# Shaping a minibinder against a PRC-barrel protein

The target is a PRC-barrel domain-containing protein from Actinomycetes, and this sequence may be just one domain of it: MSREWRTGTIELLPGYAFVDADGHAVGRAEDVEFTLEGGFVNARLPGVPHTQVVSAPALRLITCTS

Its site consists mostly of beta strands, with adjoining loops and a short helical turn. The starting binder is a 93-residue minibinder: SNLPFVHVDLPNGGKYTLGMDFKPPVVAEVRRISENRVRARFRFRVRDGIYRGSITVSTRGKSDREIIREIMRRVRRRIEEAEEAEAAEEEQQ

The two are predicted to dock like this:
Amino acid sequence: MSREWRTGTIELLPGYAFVDADGHAVGRAEDVEFTLEGGFVNARLPGVPHTQVVSAPALRLITCTS
Amino acid sequence: SNLPFVHVDLPNGGKYTLGMDFKPPVVAEVRRISENRVRARFRFRVRDGIYRGSITVSTRGKSDREIIREIMRRVRRRIEEAEEAEAAEEEQQ
Repeated sequence: MSREWRTGTIELLPGYAFVDADGHAVGRAEDVEFTLEGGFVNARLPGVPHTQVVSAPALRLITCTS
Repeated sequence: SNLPFVHVDLPNGGKYTLGMDFKPPVVAEVRRISENRVRARFRFRVRDGIYRGSITVSTRGKSDREIIREIMRRVRRRIEEAEEAEAAEEEQQ
């Protein structure tokens, strides 16, 4: 397997945001499925049909639940 | 350049040290547009400018990791171009 999906909470630094299922910009997302790609995170937010890629400088903290 | 250190425990072991990108983060939405192609629509901010674009990448023979790396490499080049444009404007003011 070329990637492993984890679940957890991702917090972004001030000024950065994911887009949630309602189309709102959020700086923190829970229950995110994600992989680490060596300098960025490929993230799948609940209810969002597309992945969101966040580069390393945006990350404040990732907390894995599994 | 002090980037946050992010440590994630992987099932197979290993640790990723998040490297330095010179630029504000990018948010990109990645969607499959055909059997062998994905499109990343992205945006990022450099100073007072917001930049948007899209990149199409072939998925043939590539893992998801390779596809995302190619997207981020190409977006990084766009960021570098935007930085040069912003720097040139700033000096003209």

All structures and outcomes here are computed rather than measured, so real binding may differ. Each step mutates the template, the best binder so far. At the outset, the binder has no reliable position on the target.

## Binder loops and the helix

Step 1 pairs P25->D in a loop with R65->T in the helix; neither original residue has contacts we can trust yet. Grafting them onto the template loosens its predicted grip. The variant has no settled position either, so there is no structural explanation to offer.

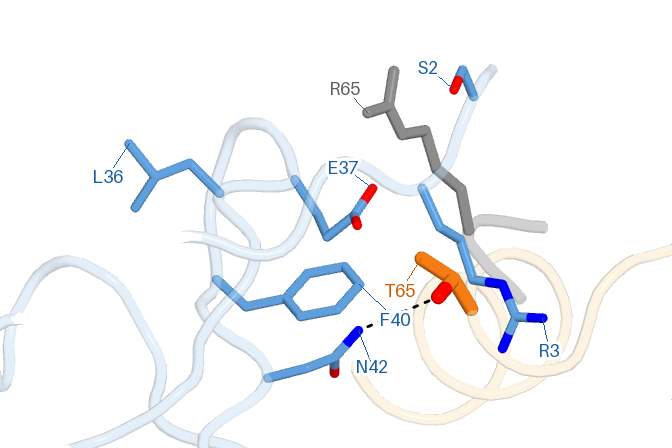
R65->T near target R3, E37 and F40, with the old side chain gray, the new one orange and target residues blue. Dashes in these pictures mark polar contacts in a single prediction; the discussion ignores those that don't recur across predictions.

Step 2 makes N12->D, at a loop position whose partners are likewise undefined. Versus the template, it is predicted to bind better, and we carry it forward. The binder now takes up a definite position, but D12 makes no consistent contact with the target, leaving the gain unexplained.

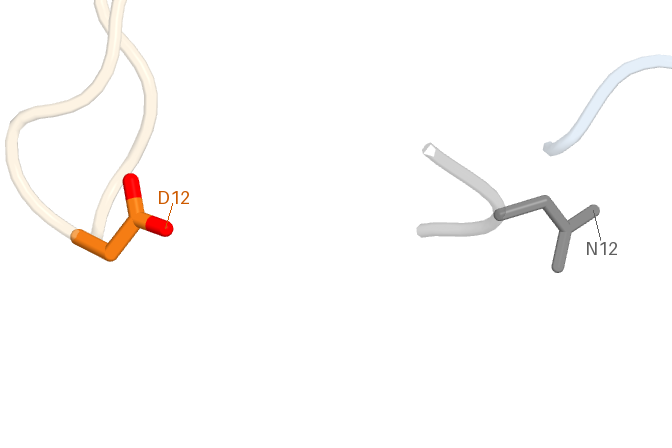
N12->D, with the old binder laid onto the new pose and no target residue close enough to draw.

Step 3 combines D21->L and R65->V. Loop residue D21 has no regular partner, while R65 forms a salt bridge with target E37 and lies against the like-charged target R3. With these mutations, the modelled association deteriorates sharply, and the binder loses its defined position. Losing the salt bridge may outweigh relief of the repulsion, though D21->L could also be responsible.

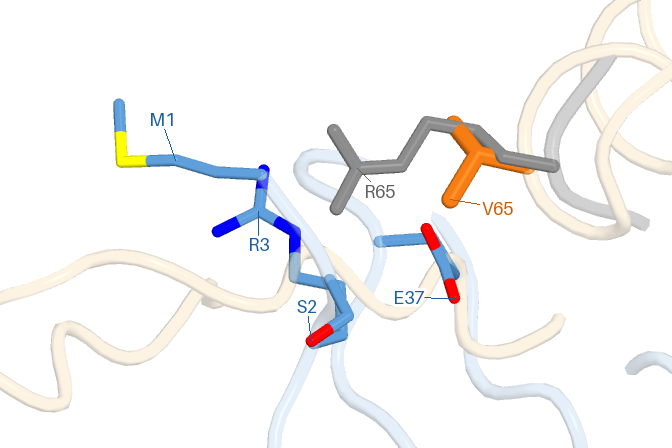
R65->V near target R3 and E37, with the variant laid onto the earlier pose.

## The loop into binder strand 3

Step 4 brings K23->M, P25->R, E29->D and R65->L. K23 grazes target P57, P25 nestles against target Y16, P57 and A58, E29 touches target V19 and Q52, and R65 pairs with target E37. When these are introduced, the predicted complex is much weaker and has no clear arrangement. Arginine seems a poor match for the nonpolar patch around P25, but its effect isn't isolated.

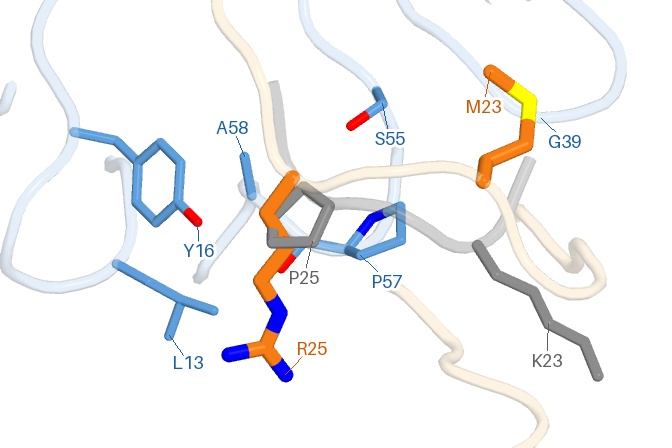
P25->R and K23->M near target Y16, P57 and A58.

Step 5 tries F22->P, A28->I, E29->R and V30->I. F22 rests on target S55 and E29 on target V19 and Q52, while A28 and V30 pair backbone to backbone with target V53 and T51. Computed binding, given these mutations, drops. The binder can't be placed reliably; perhaps proline reshapes the loop, or the new side chains disturb the strand pairing.

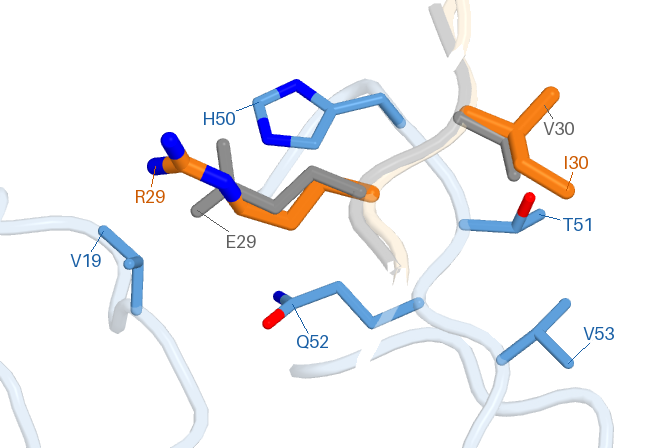
E29->R and V30->I near target V19, H50, T51 and Q52.

Step 6 makes A28->V alone, where the backbone hydrogen-bonds to target V53. The substitution greatly enhances predicted affinity and joins the template. V28 keeps the same backbone pairing, and the salt bridge from R65 to target E37 actually disappears, so the contacts don't explain the gain. My inference is that beta-branched valine, which favors strands much more than alanine does, steadies this edge for pairing.

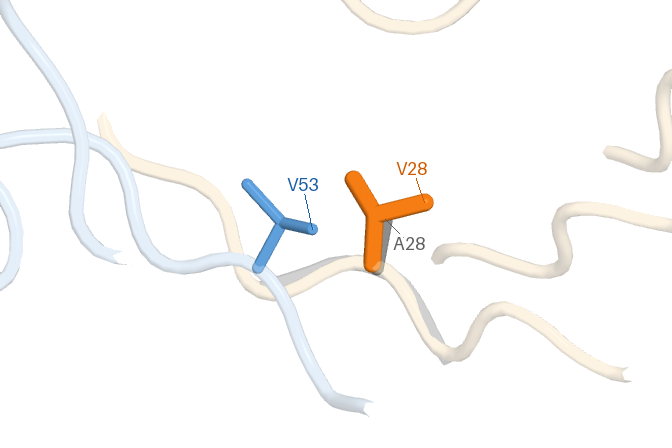
A28->V beside target V53.

Step 7 follows with V28->T, at that same partner of target V53. Putting threonine into the template loosens its predicted grip considerably, and no dependable binding mode remains. Threonine has nearly valine's shape, with a hydroxyl replacing a methyl, so branching alone seems insufficient. The position probably needs a nonpolar side chain too.

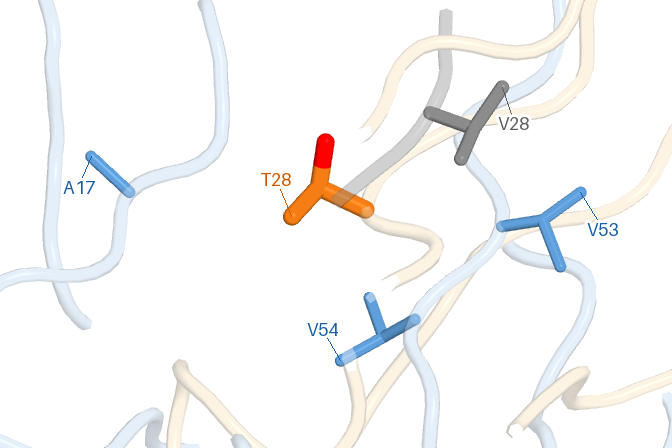
V28->T near target A17, V53 and V54, overlaid on the earlier pose.

## Binder strand 1 and the helix face

Step 8 combines P11->V, M20->F, V30->S and R31->T. P11 lies against target C64, T65 and S66, and M20 against target A56 and P57; V30 pairs with target T51, and R31 hydrogen-bonds to target H50. Versus the template, this set is expected to bind far worse. Its placement becomes uncertain, and although serine may weaken strand 3, any of the mutations could contribute.

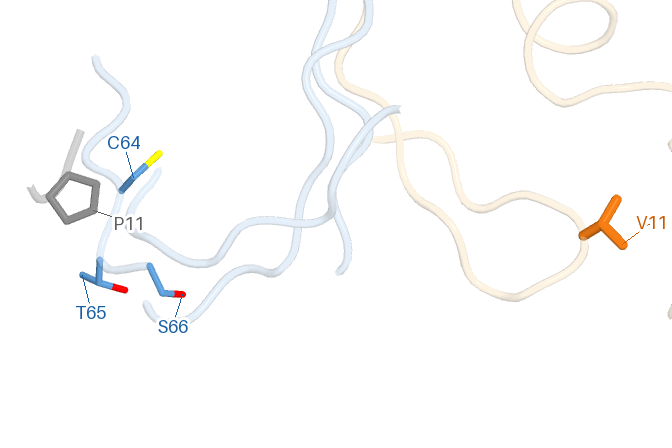
P11->V near target C64, T65 and S66, overlaid on the earlier pose.

Step 9 makes D9->L and P24->H. D9 pairs through its backbone with target I62 and C64 and touches target T63, while the backbone of P24 hydrogen-bonds to target S55. With both mutations, the modelled association improves, and both are kept. Those contacts persist, L9 also reaches target L61, and binder H7 gains backbone pairing with target I62. Leucine plausibly suits this greasy strand better than aspartate, though H24 may share the credit.

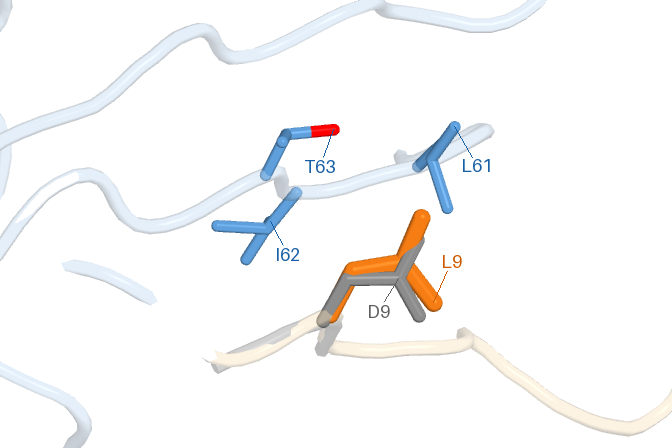
D9->L beside target L61, I62 and T63.

Step 10 puts M72->Y in the helix, where methionine sits against target F40 and V53. When tyrosine is introduced, the predicted complex is much weaker. Y72 still meets target F40 but loses V53, suggesting that a rigid ring with a polar tip cannot fit where flexible methionine does.

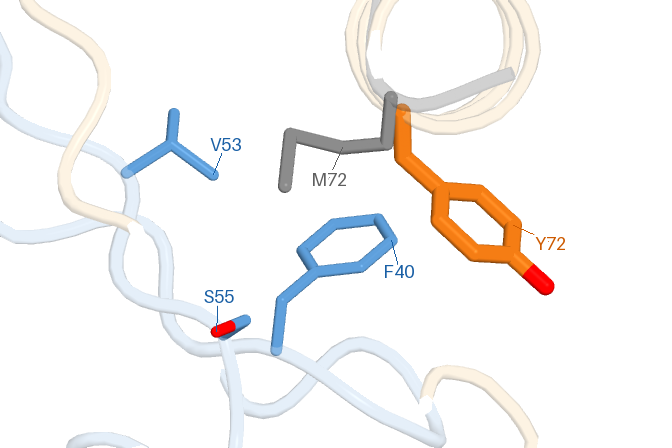
M72->Y near target F40, V53 and S55.

Step 11 brings V8->P, P11->E, M20->Y and R65->I. V8 touches target I62, P11 the target's C-terminal residues, and M20 target A56 and P57; in this template R65 again bridges to target E37. Computed binding, given this set, drops steeply, leaving no well-defined complex. Proline is a natural suspect, since it lacks a backbone NH and distorts strands, but it isn't tested alone.

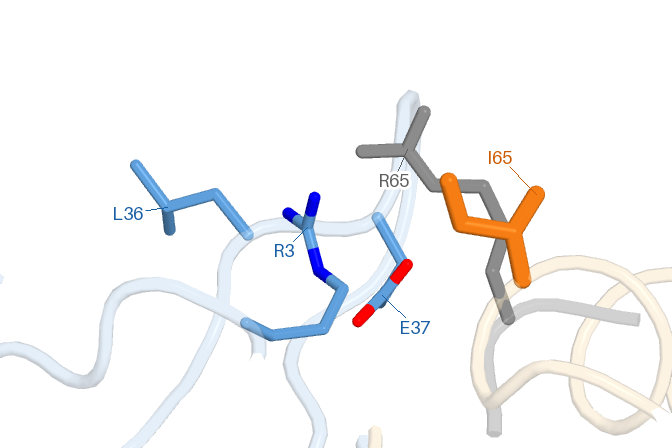
R65->I near target R3, L36 and E37, overlaid on the earlier pose.

Step 12 tries V6->F, M20->W, F22->H and V28->F. V6 contacts target A56 and L59, M20 target A56 and P57, F22 target S55, and V28 the backbone of target V53. The substitutions greatly reduce predicted affinity, and the binder finds no settled seat. Most of them add bulk, so crowding, particularly around the target's helical turn, is a plausible cause.

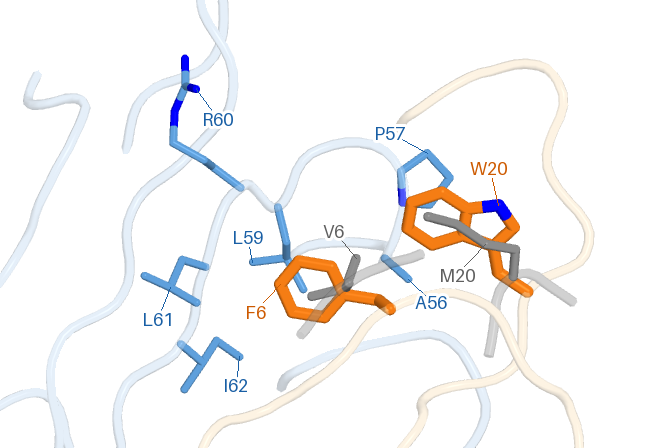
V6->F and M20->W near target A56, P57 and L59.

Step 13 combines V8->L, L10->M, M20->R and R69->H. V8 and L10 lean on target I62 and C64, M20 covers target A56 and P57, and R69 only brushes target E37 and F40. Grafting these onto the template improves its predicted grip, and all are carried forward. L8 and M10 retain their partners, R20 has no steady one, and H69 lies against target E37 and F40, hydrogen-bonding to the glutamate. That closer helix contact may be the reason, but the gain belongs to the group.

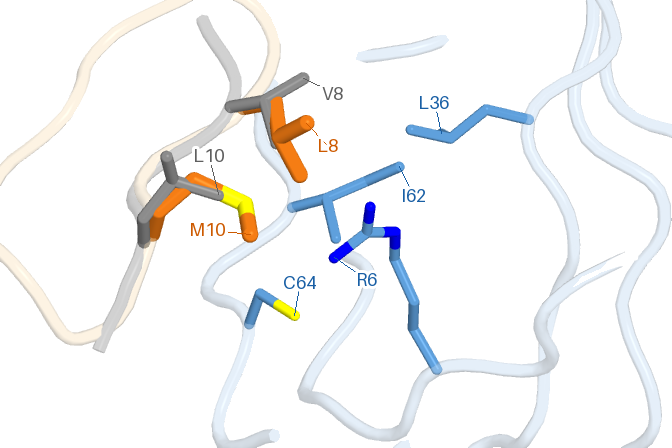
V8->L and L10->M near target L36, I62 and C64.

## Around target F40 and the paired strands

Step 14 makes M72->Q, at the helix contact with target F40 and V53. Versus the template, it is predicted to bind far worse, with no trustworthy placement. Glutamine is about as long and flexible as methionine but polar. Taken with tyrosine, this suggests the spot needs both nonpolar character and a suitable shape.

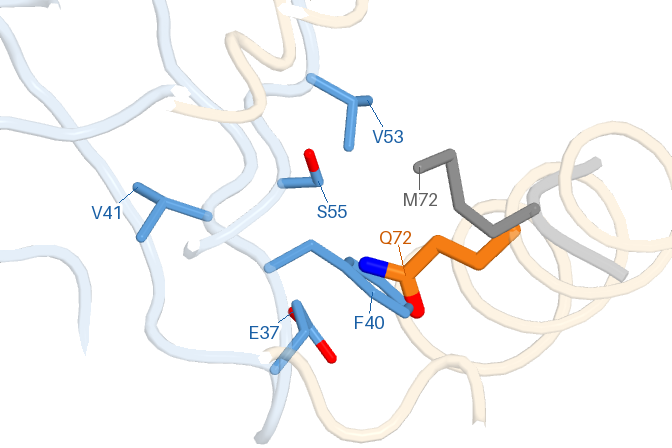
M72->Q near target F40 and V53, overlaid on the earlier pose.

Step 15 brings M10->E, V26->I, V28->Q and E29->S. M10 touches target C64, V26 and V28 pair with target S55 and V53, and E29 now hydrogen-bonds to target H50. With these mutations, the modelled association deteriorates badly and loses its definition. A polar residue at binder position 28 echoes the threonine result, although the new charge at position 10 could also hurt.

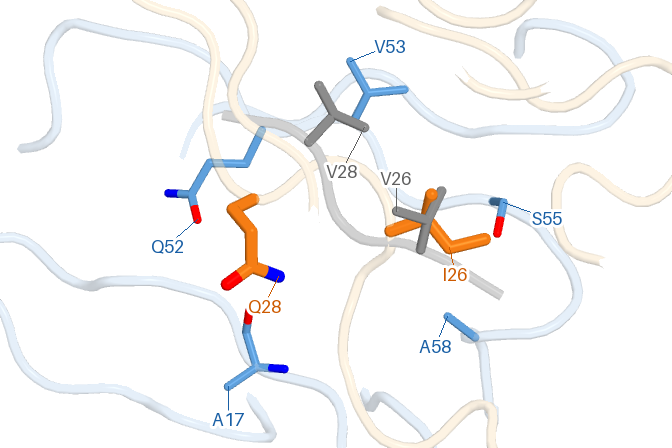
V26->I and V28->Q near target V53 and S55, overlaid on the earlier pose.

Step 16 tries R31->Y, where arginine lies against target H50 and hydrogen-bonds to it. When tyrosine is introduced, the predicted complex is about as tight, and the template keeps arginine. Y31 still touches the histidine without the hydrogen bond, so either that bond matters little or the ring compensates.

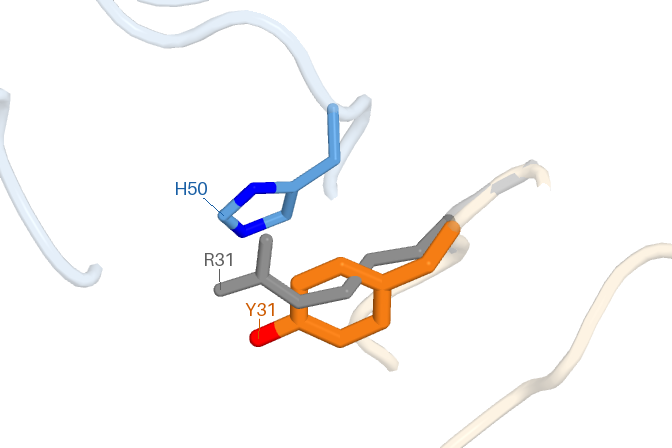
R31->Y beside target H50.

## Binder strand 1 and the loop at target G38

Step 17 combines H7->F, P11->G, G19->F and P25->G. H7 touches target L59 and pairs with target I62, while G19 pairs with target G38. P11 rests on target C64 and T65, and P25 on target Y16, P57 and A58. Computed binding, given these mutations, falls sharply, and no clear docking survives. Replacing prolines with glycines removes contact surface and loosens loops, which may be part of the cause.

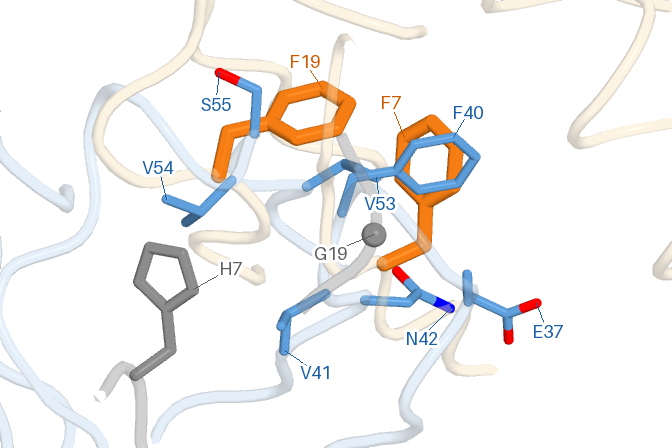
H7->F and G19->F with target E37, F40 and S55, overlaid on the earlier pose.

Step 18 makes L8->K and P11->A, where L8 contacts target I62 and P11 contacts target C64 and T65. The substitutions greatly reduce predicted affinity. Neither new residue holds a contact, binder H7 leaves target L59, and L9 loses its backbone pairing with target I62. New contacts from L9 to target I62 and L18 to target L36 apparently cannot offset a partial fraying of strand 1.

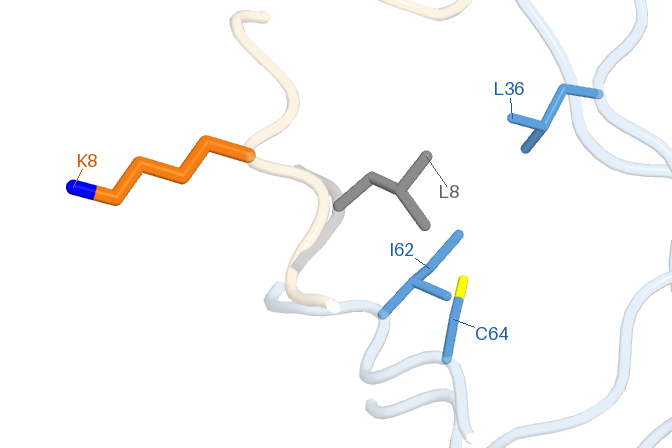
L8->K near target L36, I62 and C64.

Step 19 tries G19->H alone, at the loop's backbone link to target G38. Grafting it onto the template loosens the predicted grip. The link survives, and binder H7 loses target L59, while binder V6, P11 and Y16 gain target L59, S66 and L36, respectively. These shifts don't clearly explain the loss; the loop may need glycine's conformational freedom.

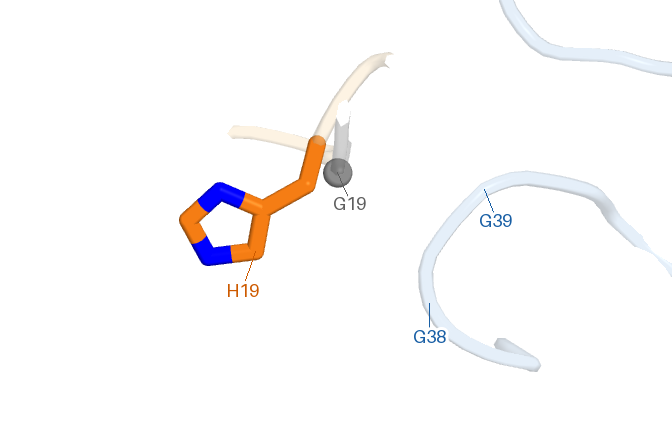
G19->H beside target G38 and G39.

## The whole interface

The best design is the template from step 13, carrying V8->L, D9->L, L10->M, N12->D, M20->R, P24->H, A28->V and R69->H. It has a well-defined modelled interface and is predicted to bind far better than the start.

Its sequence is: SNLPFVHLLMPDGGKYTLGRDFKHPVVVEVRRISENRVRARFRFRVRDGIYRGSITVSTRGKSDREIIHEIMRRVRRRIEEAEEAEAAEEEQQ

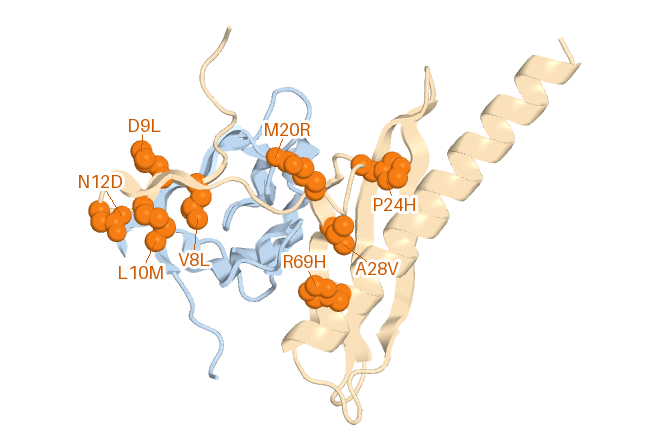
The final complex, with the target pale blue, the binder pale orange and side chains that differ from the start as orange spheres.

The predictions favor a binder that pairs with the target's strands on two fronts. Binder V26, V28 and V30 run along target S55, V53 and T51, and the clearest preference is for compact, nonpolar, branched valine at position 28. Binder H7 and L9 pair with target I62 and C64, with nonpolar side chains favored at positions 8 to 10, though that evidence comes from grouped mutations.

On the binder helix, the predictions favor methionine at 72 against target F40 and V53, alongside nonpolar I68 and with H69 hydrogen-bonding to target E37. In the binder loops they favor aspartate at 12, glycine at 19 and, less certainly, prolines at 11 and 25. Position 31 accepts arginine or tyrosine. They argue against polar side chains at binder positions 28 and 72 and, more tentatively, against proline or charge within strand 1 and extra aromatic bulk near the target's helical turn.